Antibody Fv design against an ArsR/SmtB family transcription factor

The target is a transcription factor of the ArsR/SmtB family from Minwuia, and the sequence used may cover only one domain of the protein.

Target sequence: MTAAEAFAALGHESRLAILQFLVECGPEGADASTMSAELSIPWTTLSHHLDHLKRTGLVRAAREGRRLVHTAEFAAVQRLSTFLLRNCCSRQTQTPSQRSEDHGPTPARAHRR

Starting Fv: VH: QVQLVQSGAEVKKPGSSVKVSCKASGGIFIFNNISWVRQAPGQGLEWMGSIALRIGNTNYAQKFQGRVTITADESTSTAYMELSSLRSEDTAVYYCARNRFGRFDHWGQGTLVTVSS VL: DIQMTQSPSSVSASVGDRVTITCRASQGGEYVFNWYQQKPGKAPKLLIYAADKLQSGVPSRFSGSGSGTDFTLTISSLQPEDFATYYCQQAGYIVTFGQGTKVEIK

Modelled complex:
Amino acid sequence: MTAAEAFAALGHESRLAILQFLVECGPEGADASTMSAELSIPWTTLSHHLDHLKRTGLVRAAREGRRLVHTAEFAAVQRLSTFLLRNCCSRQTQTPSQRSEDHGPTPARAHRR
Amino acid sequence: QVQLVQSGAEVKKPGSSVKVSCKASGGIFIFNNISWVRQAPGQGLEWMGSIALRIGNTNYAQKFQGRVTITADESTSTAYMELSSLRSEDTAVYYCARNRFGRFDHWGQGTLVTVSS
Amino acid sequence: DIQMTQSPSSVSASVGDRVTITCRASQGGEYVFNWYQQKPGKAPKLLIYAADKLQSGVPSRFSGSGSGTDFTLTISSLQPEDFATYYCQQAGYIVTFGQGTKVEIK
């Protein structure tokens, strides 16, 4: 899964809502009937979205008895967040005297994210 | 605790509209699905529609399609149900309910709407 | 839409009786199946969710069973506070209630 493919999958209101709901559910997850009921999404449409999210690795499914239970892949979600924030502010440098007199950037020192 | 508090009873004339409010407190409002259910005197429960607040999805029972509008105001944590073109058959108690995980676990106190000439 | 048919429409019973109410969906589907209790002048109260799971605070004399299209609510030993009307519900994209079963004192 590329970052671009994952973000494209989340560029749909229903798929974003599904993922947010499954993140809320945590490791227990939810089956399709529960999601269809709470999100007001027809089950055929929901199934299509779940298949999409599974192909991108953002959601996984596992059989629990007769139920197919979906969970968010937390590590995959976390990697997208990390990808967006990678190298935050790395072009910005600061010196103590520069802060007190000038808001412009100066040659680099390491700084926090 | 989640609580749903509805607006007071209303008396309406045929052909008019009614808008019932449902103020939610407790919990996070946008995670709710707010559903509307009515009950005519001596009759059973009848689902009218829902709003899934996470994305603003609305869905209406076929019987009410075209007459019912469900909305919400996040700033006041309030959902609304408006029923237009009222008839005497619309005389009922109107409930809002929270749908979480596919079940209606919290209900408002009900709002009596009486439609009479 | 899925229609929910309850049987019986009413039951006359005594305290201590076992009461069984059935609900049939007109077709299978992707929905959550629930049971509610309603007393006169009050909002419904959730009893059983997901066919067989007991809602918090509900006495263990209530139980649910069933799958697919056929579901059952059982009250193992009827108490005075259990005289009420009971509704089944399927909750999916569309929500439908059964017509209700009134449990009355014999």
């Amino acid at each position: 899964m590329t970052a671009a493919e994952a973000f494209a999958a989340l560029g749909h209101e229903s798929r974003l809502a599904i993922l947010q709901f499954l993140v809320e559910c945590g490791p227990e997850g939810a089956d399709a009937s529960t999601m269809s009921a709470e999100l007001s999404i027809p089950w055929t449409t929901l199934s299509h979205h779940l298949d999409h999210l599974k192909r991108t690795g953002l959601v996984r499914a596992a059989r629990e008895g007769r139920r197919l239970v979906h969970t968010a892949e937390f590590a995959a979600v976390q990697r997208l967040s990390t990808f967006l924030l990678r190298n935050c502010c790395s072009r910005q440098t600061q010196t103590p005297s520069q802060r007190s007199e000038d808001h412009g950037p100066t040659p680099a020192r390491a700084h926090r994210r | 605790q989640v609580q749903l508090v509805q607006s007071g009873a209303e008396v309406k004339k045929p052909g008019s509209s009614v808008k019932v409010s449902c103020k939610a407190s407790g919990g996070i409002f946008i995670f709710n699905n707010i559903s509307w259910v009515r009950q005519a005197p001596g009759q059973g429960l009848e689902w009218m529609g829902s709003i899934a607040l996470r994305i603003g999805n609305t869905n209406y029972a076929q019987k009410f399609q075209g007459r019912v509008t469900i909305t919400a105001d996040e700033s006041t944590s309030t959902a609304y149900m408006e029923l237009s073109s009222l008839r005497s058959e619309d005389t009922a108690v109107y409930y809002c309910a929270r749908n979480r995980f596919g079940r209606f676990d919290h209900w408002g106190q009900g709002t009596l709407v009486t439609v009479s000439s | 839409d899925i229609q929910m048919t309850q049987s019986p429409s009413s039951v006359s019973a005594s305290v201590g009786d076992r009461v069984t109410i059935t609900c049939r969906a007109s077709q299978g589907g992707e929905y959550v199946f629930n049971w509610y209790q309603q007393k006169p002048g009050k909002a419904p109260k959730l009893l059983i969710y997901a066919a067989d799971k007991l809602q918090s605070g509900v006495p263990s004399r209530f139980s649910g069973s069933g799958s697919g299209t056929d579901f059952t609510l059982t009250i193992s030993s009827l108490q005075p506070e259990d005289f009420a009307t009971y509704y089944c519900q399927q909750a999916g994209y569309i929500v439908t209630f059964g017509q209700g079963t009134k449990v009355e004192i014999k």

The site is mostly helical. It includes the target's E13 to C25 stretch and a second stretch from D31 to T44, where the loop S40, I41 and P42 links two helical segments. R66 and R67 lie at its edge. All structures and binding effects described here are inferred by computation, not observed in experiments.

Numbering runs sequentially along each chain. Binder residues carry a VH or VL label, and unlabelled residues belong to the target. Each candidate is built on, and compared with, the best design so far, called the parent.

1. VH R100G/F101P with VL E30D/G92Y is strongly disfavored by the calculation. In the starting Fv, VH R100 forms salt bridges with E24 and E38, while VH F101 lies against F21 and T34 and hydrogen-bonds to E38 through its backbone. VL E30 rests on W43, and VL G92 only grazes S36 and A37. The candidate has no reliable pose, so its contacts are unknown. Glycine removes a charge, and proline removes both an aromatic ring and the backbone NH, which makes the CDR-H3 swaps plausible causes, although neither is tested alone.

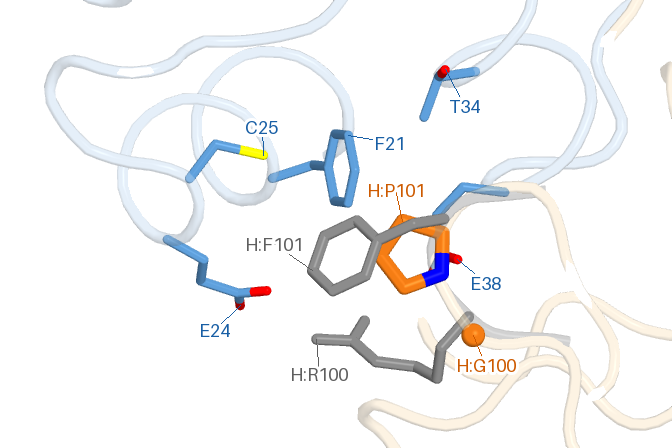
VH F101P and R100G near the target's F21, E24, C25, T34 and E38, with old side chains in gray, new ones in orange and target residues in blue. Only one of the repeated predictions is pictured each time, with dashes for its possible hydrogen bonds; some don't hold up in repeat predictions, and the text doesn't count them.

2. VH I55Y/N57F with VL Y31H/Y93L scores far below the parent. Before the swaps, VH I55 touches A17, VH N57 hydrogen-bonds to the S40 backbone, VL Y31 skims S33, and VL Y93 covers S40, I41 and P42. The model cannot place this candidate with confidence. Phenylalanine has no side-chain group to replace the asparagine's hydrogen bond, and the new rings may crowd CDR-H2, but the VL swaps could also contribute.

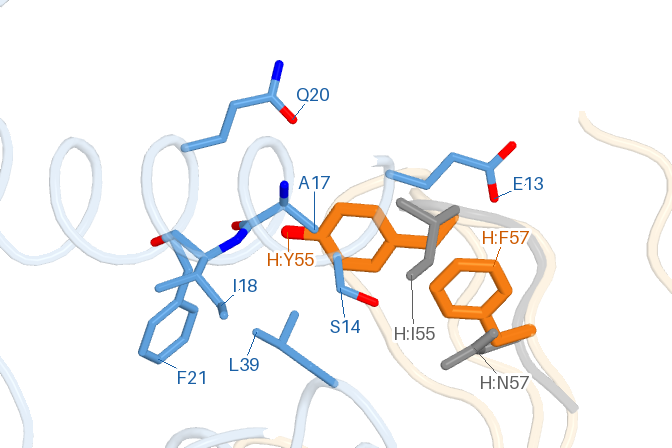
VH I55Y and N57F laid onto the parent's pose, with the target's E13, S14, A17, I18, Q20, F21 and L39.

3. With VH F31E/I55S/N59S/N99R, the modelled interface deteriorates sharply. In the parent, VH F31 sits at the fringe of E24 and E38, VH I55 meets A17, VH N99 hydrogen-bonds to the A37 backbone, and VH N59 has no lasting contact. No dependable pose emerges. The glutamate could be repelled by the acidic pair, serine offers little nonpolar surface, and arginine may be too long for the space by A37. These possibilities cannot be separated here.

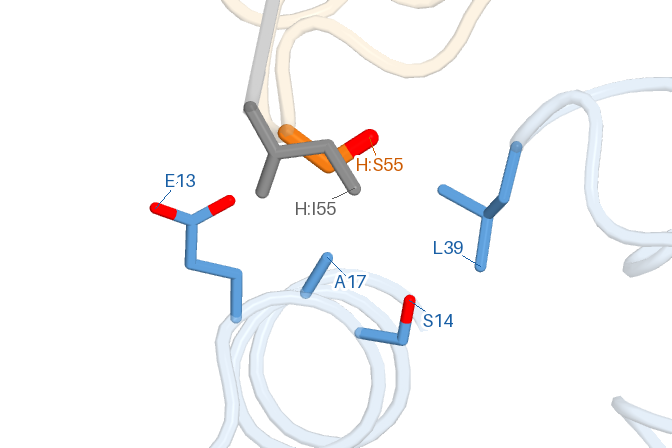
VH I55S beside the target's E13, S14, A17 and L39.

4. VH N99L is predicted to strengthen binding. The asparagine's hydrogen bond to the A37 backbone gives way to leucine packing against the same residue, and VH N33 loses its hydrogen bond to S40. Because this is a single swap, the gain belongs to it. A likely reason is that leucine fits well against the small nonpolar alanine, while a polar amide must shed water to occupy that spot. This candidate becomes the parent.

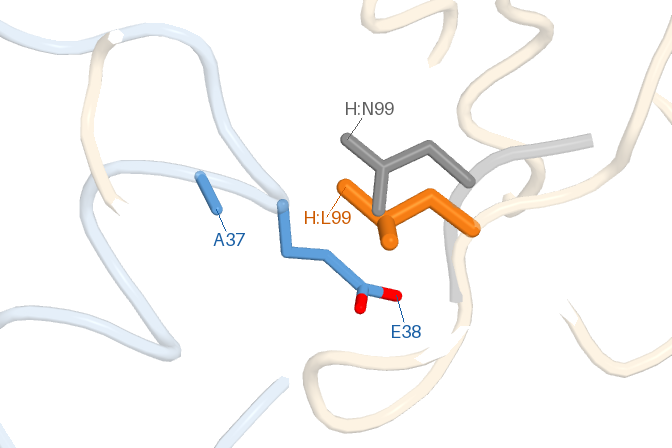
VH N99L next to the target's A37 and E38.

5. VH I55W is computed to be highly unfavorable. In the current parent the isoleucine contacts E13 and I41, whereas the tryptophan lies against L16 and A17. Nearby, VH R54 loses its contact with A17 and VH N57 its hydrogen bond to the S40 backbone. The bulky indole appears to find a different resting place at the expense of its neighbors in CDR-H2, so more nonpolar surface need not mean a better fit.

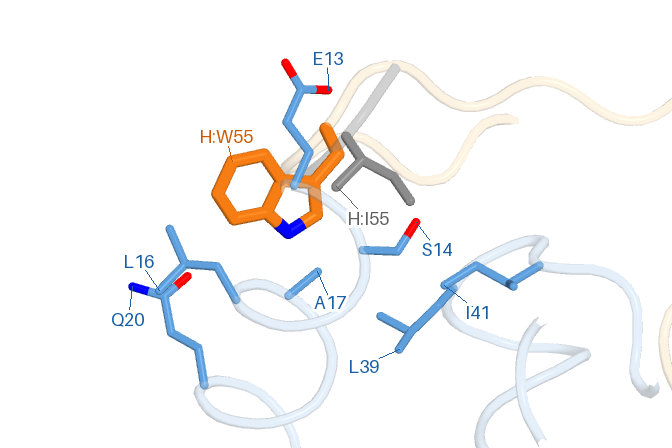
VH I55W among the target's E13, S14, L16, A17, Q20, L39 and I41.

6. VH S50G/L99F with VL E30D/Y93E is predicted to weaken binding greatly. The parent uses VH S50 to hydrogen-bond to S40, VH L99 to cover A37, and VL Y93 to lie along S40, I41 and P42. VL E30 is only loosely near S33 and R66 to L68. The candidate's placement is too uncertain to give new contacts. Losing the serine hydroxyl and putting a charge against the largely nonpolar I41 and P42 may both hurt, and phenylalanine may not fit where leucine does.

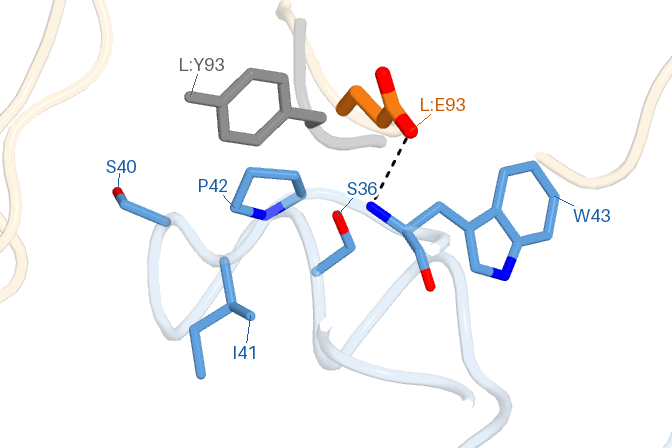
VL Y93E with the target's S36, S40, I41, P42 and W43.

7. The calculation heavily disfavors VH S50Y/R54Y/F101Y with VL G92Y. In the parent, VH S50 bonds to S40, VH R54 lies on A17 and pairs with E24, and VH F101 sits against F21, E24 and C25. VL G92 just reaches S33, S36 and A37. No trustworthy complex is predicted. Tyrosine cannot reproduce the arginine's salt bridge, and rings in place of serine and glycine need much more room, so lost charge pairing and crowding are both possible explanations.

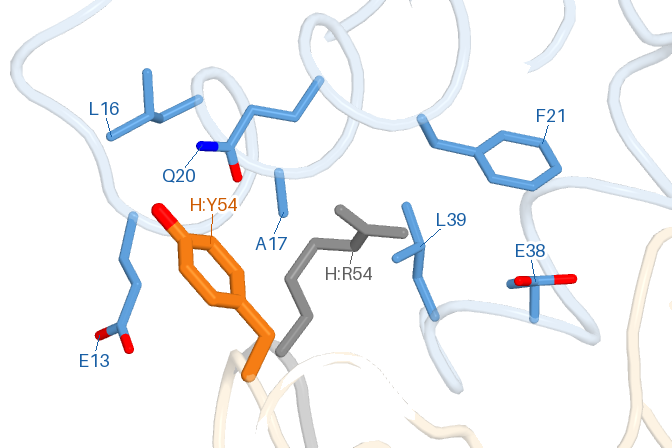
VH R54Y superimposed on the parent's pose, with the target's E13, L16, A17, Q20, F21, E38 and L39.

8. VH F31Y/L99M with VL V32Y/Y93P scores far below the parent. The swapped positions themselves stay engaged: VH Y31 gains a firmer contact with E24, VH M99 still covers A37, and VL P93 still meets S40, I41 and P42. VL Y32 touches S33 and T34 but lacks the backbone hydrogen bond that the valine makes to S33. Elsewhere, VH S50 loses its bond to S40, VH N57 its bond to the L39 backbone, and VH F101 its contact with C25, while VH N59 gains a bond to S40. The disturbed hydrogen-bond network may account for the drop, though it cannot be traced to one swap.

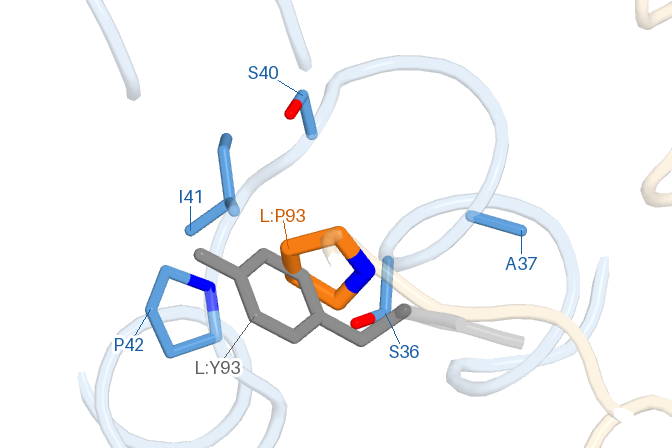
VL Y93P alongside the target's S36, A37, S40, I41 and P42.

9. With VH I28T/N32Y/A52S and VL E30R, the modelled interface improves. VH S52 keeps the alanine's contact with L39 and adds a hydrogen bond to the E38 backbone, which a small hydroxyl can do with little extra bulk. VL R30 lies against W43, where the parent's glutamate has only glancing contacts, and arginine generally pairs well with an aromatic face. VL Y31 also gains a backbone hydrogen bond to S33. VH positions 28 and 32 have no stable target contact before or after. The serine and arginine offer the most direct explanations, but neither is isolated. All four swaps pass into the new parent.

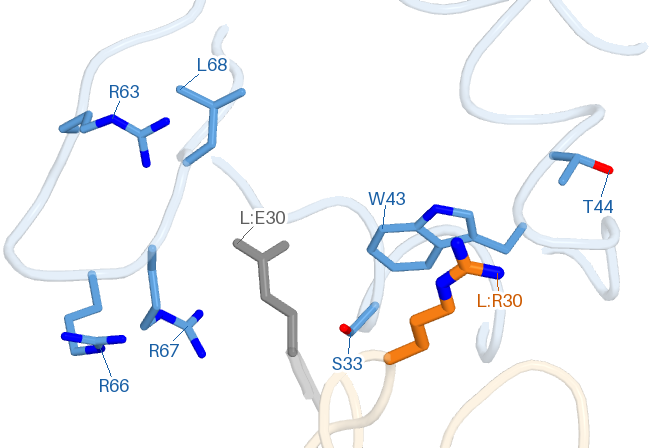
VL E30R with the target's S33, W43, T44, R63, R66, R67 and L68.

10. VL A91L scores about level with the parent. The alanine only brushes S33 and A37, while leucine reaches far enough to rest on A37. VH N33 and VH L99 pick up contacts with E38, and VH N57 with S40. The larger side chain evidently has room, but the added contacts do not explain why nothing is gained. The parent is kept.

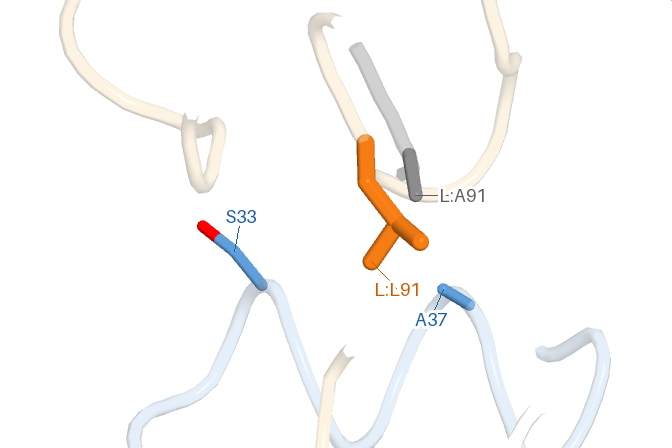
VL A91L near the target's S33 and A37.

11. VH N33D/I55K with VL G92Y/Y93Q is computed to be very unfavorable. In the parent, VH N33 hydrogen-bonds to the backbone of A37 and E38, VH I55 contacts A17 and I41, and VL Y93 spans S40 to P42 beside the marginal VL G92. The model settles on no convincing arrangement. Aspartate lacks the amide NH2 that can donate to backbone carbonyls and brings negative charge toward E38, while lysine puts a charge by nonpolar residues. Either could matter, as could the changes to CDR-L3.

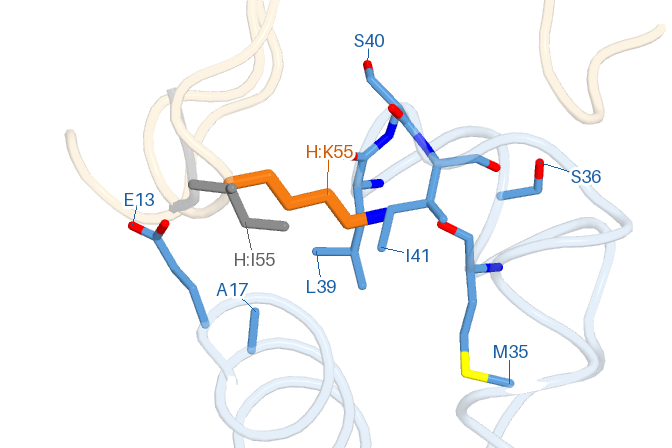
VH I55K overlaid on the parent's pose, with the target's E13, A17, M35, S36, L39, S40 and I41.

12. For VH N57S/L99V/G102S with VL Y31W, the modelled interface deteriorates severely. The parent has VH N57 bonded to the backbone of L39 and S40, VH L99 on A37, VH G102 at the margin of T34 and E38, and VL Y31 bonded to S33 through its backbone. The new pose is unreliable, so the cause stays open. The shorter serine and valine may fall short of their partners, and replacing glycine could alter the shape of CDR-H3.

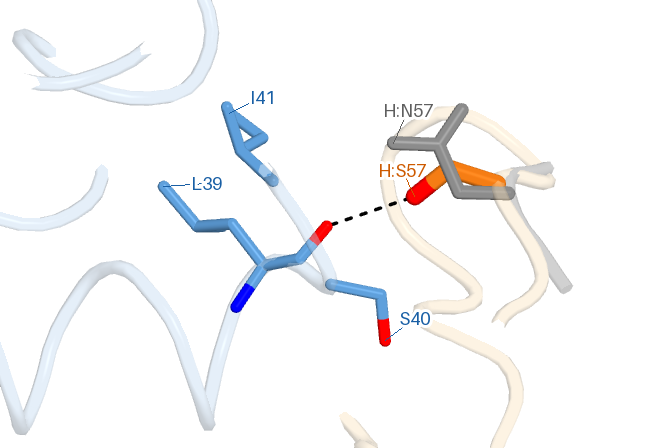
VH N57S beside the target's L39, S40 and I41.

13. VL G29D leaves predicted binding essentially unchanged. The glycine has a faint contact with S33, and the aspartate has no persistent contact at all. VH N33 regains a hydrogen bond to S40, but VL Y31 loses its backbone bond to S33, and VL K53 comes close to the similarly charged R67. These shifts may roughly cancel at a position that seems peripheral. The parent stays as it is.

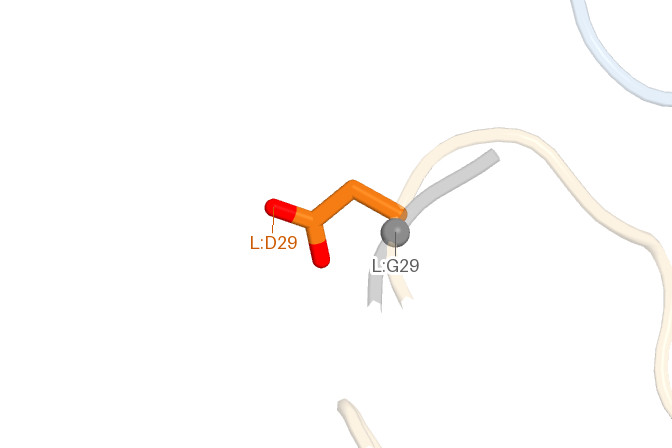
VL G29D, with no target residue close enough to be drawn.

14. VH N59T with VL V32T/G92F/Y93Q is strongly disfavored by the calculation. VH T59 turns a slight contact with S40 into a hydrogen bond, and VL F92 now rests on S33. However, VL T32 only grazes D31 and T34, where valine sits firmly on S33 and T34. VL Q93 leaves the S40 to P42 loop for S33 and W43, making a backbone-to-backbone bond with S33. VH S52 shifts its bond from the E38 backbone to that of L39, VH N57 loses its own bond to L39, and VH I55 loses A17. New contacts of VH N57 with S40 and VH L99 with E38 do not compensate. The pattern suggests that the Fv slips into a poorer alignment.

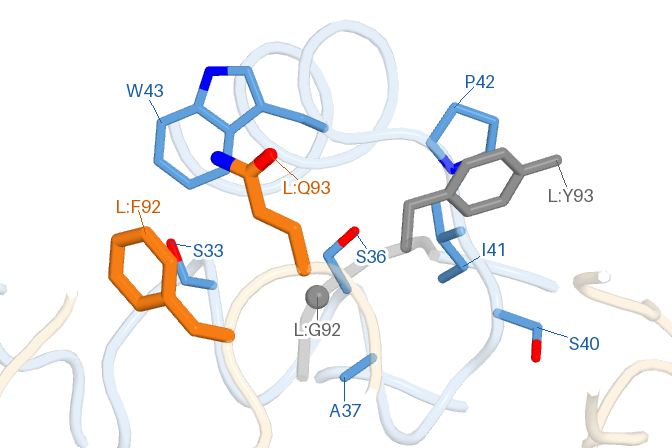
VL Y93Q and G92F with the target's S33, S36, A37, S40, I41, P42 and W43.

15. VH F31I/N57T with VL G29D/A91L is favored by the calculation. VH I31 remains as marginal to E24 and E38 as the phenylalanine, and VH T57 keeps the bond to the L39 backbone but not the one to S40. VL D29 is again out of contact, and VL L91 again covers A37. VH N33 and VH L99 gain contacts with E38 and VH F101 with E24, while VH R54 loses F21. Each VL swap is neutral alone, so the gain presumably needs a VH swap or the combination, and the contacts do not show which. The whole set is carried forward.

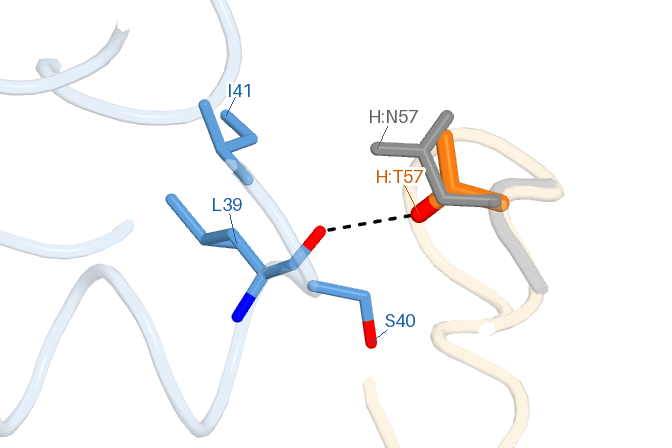
VH N57T next to the target's L39, S40 and I41.

16. VH T58P is predicted to weaken binding by a wide margin. Neither threonine nor proline contacts the target steadily. Even so, VH S50 loses its hydrogen bond to S40, VH S52 its bond to the E38 backbone, and VH I55 its contact with E13. Proline restricts the backbone and lacks an NH, so it probably distorts the strand that positions these CDR-H2 residues. The parent is retained.

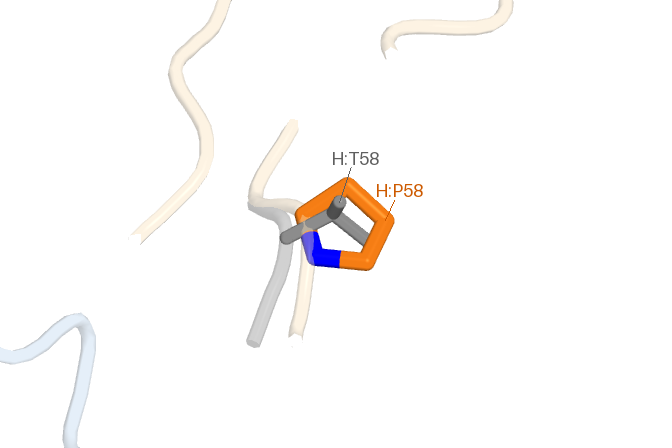
VH T58P, which has no target residue near enough to be shown.

The best design overall is candidate 15, which scores far above the starting Fv and has a confidently predicted interface. It carries VH I28T/F31I/N32Y/A52S/N57T/N99L and VL G29D/E30R/A91L.

Final Fv: VH: QVQLVQSGAEVKKPGSSVKVSCKASGGTFIIYNISWVRQAPGQGLEWMGSISLRIGTTNYAQKFQGRVTITADESTSTAYMELSSLRSEDTAVYYCARLRFGRFDHWGQGTLVTVSS VL: DIQMTQSPSSVSASVGDRVTITCRASQGDRYVFNWYQQKPGKAPKLLIYAADKLQSGVPSRFSGSGSGTDFTLTISSLQPEDFATYYCQQLGYIVTFGQGTKVEIK

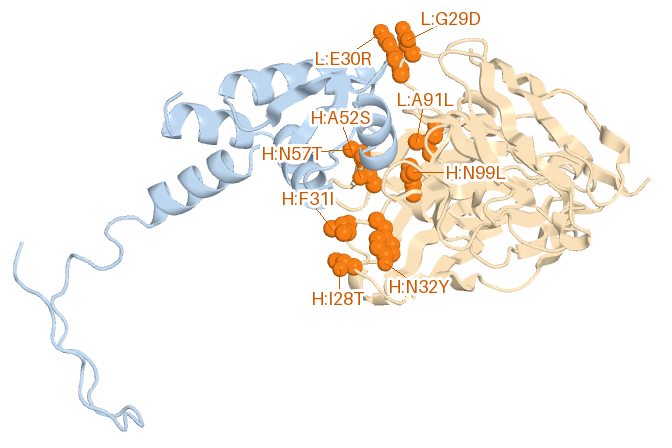
The whole final complex, with the target in pale blue, the binder in pale orange and side chains that differ from the start as orange spheres.

The predictions favor a binder centered on the target's A37 to P42 segment. A37 suits leucine at VH 99, the only gain isolated by a single swap, and accepts another at VL 91. Compact polar side chains at VH N33, S52 and T57 bond to the backbone of A37 to L39, and VH S50 bonds to S40. The acidic E24 is met by VH R54 and R100, with the latter also pairing with E38. Around this core, the favored design places isoleucine at VH 55 against E13, A17 and I41, and phenylalanine at VH 101 against F21, E24 and C25. On the light chain, VL V32 covers S33 and T34, VL Y93 covers S40 to P42, and VL R30 meets W43. Support for most of these choices comes from modelled contacts and grouped swaps, and VL K53 near R67 remains a possible repulsion.

The clearest things to avoid are tryptophan at VH 55 and proline at VH 58, each strongly disfavored alone. More tentatively, the calculations argue against removing the VH arginines at the interface, replacing VL Y93, or putting a large ring at VL 92. They favor modest changes that preserve the CDR-H2 hydrogen bonds over added contacts that displace them.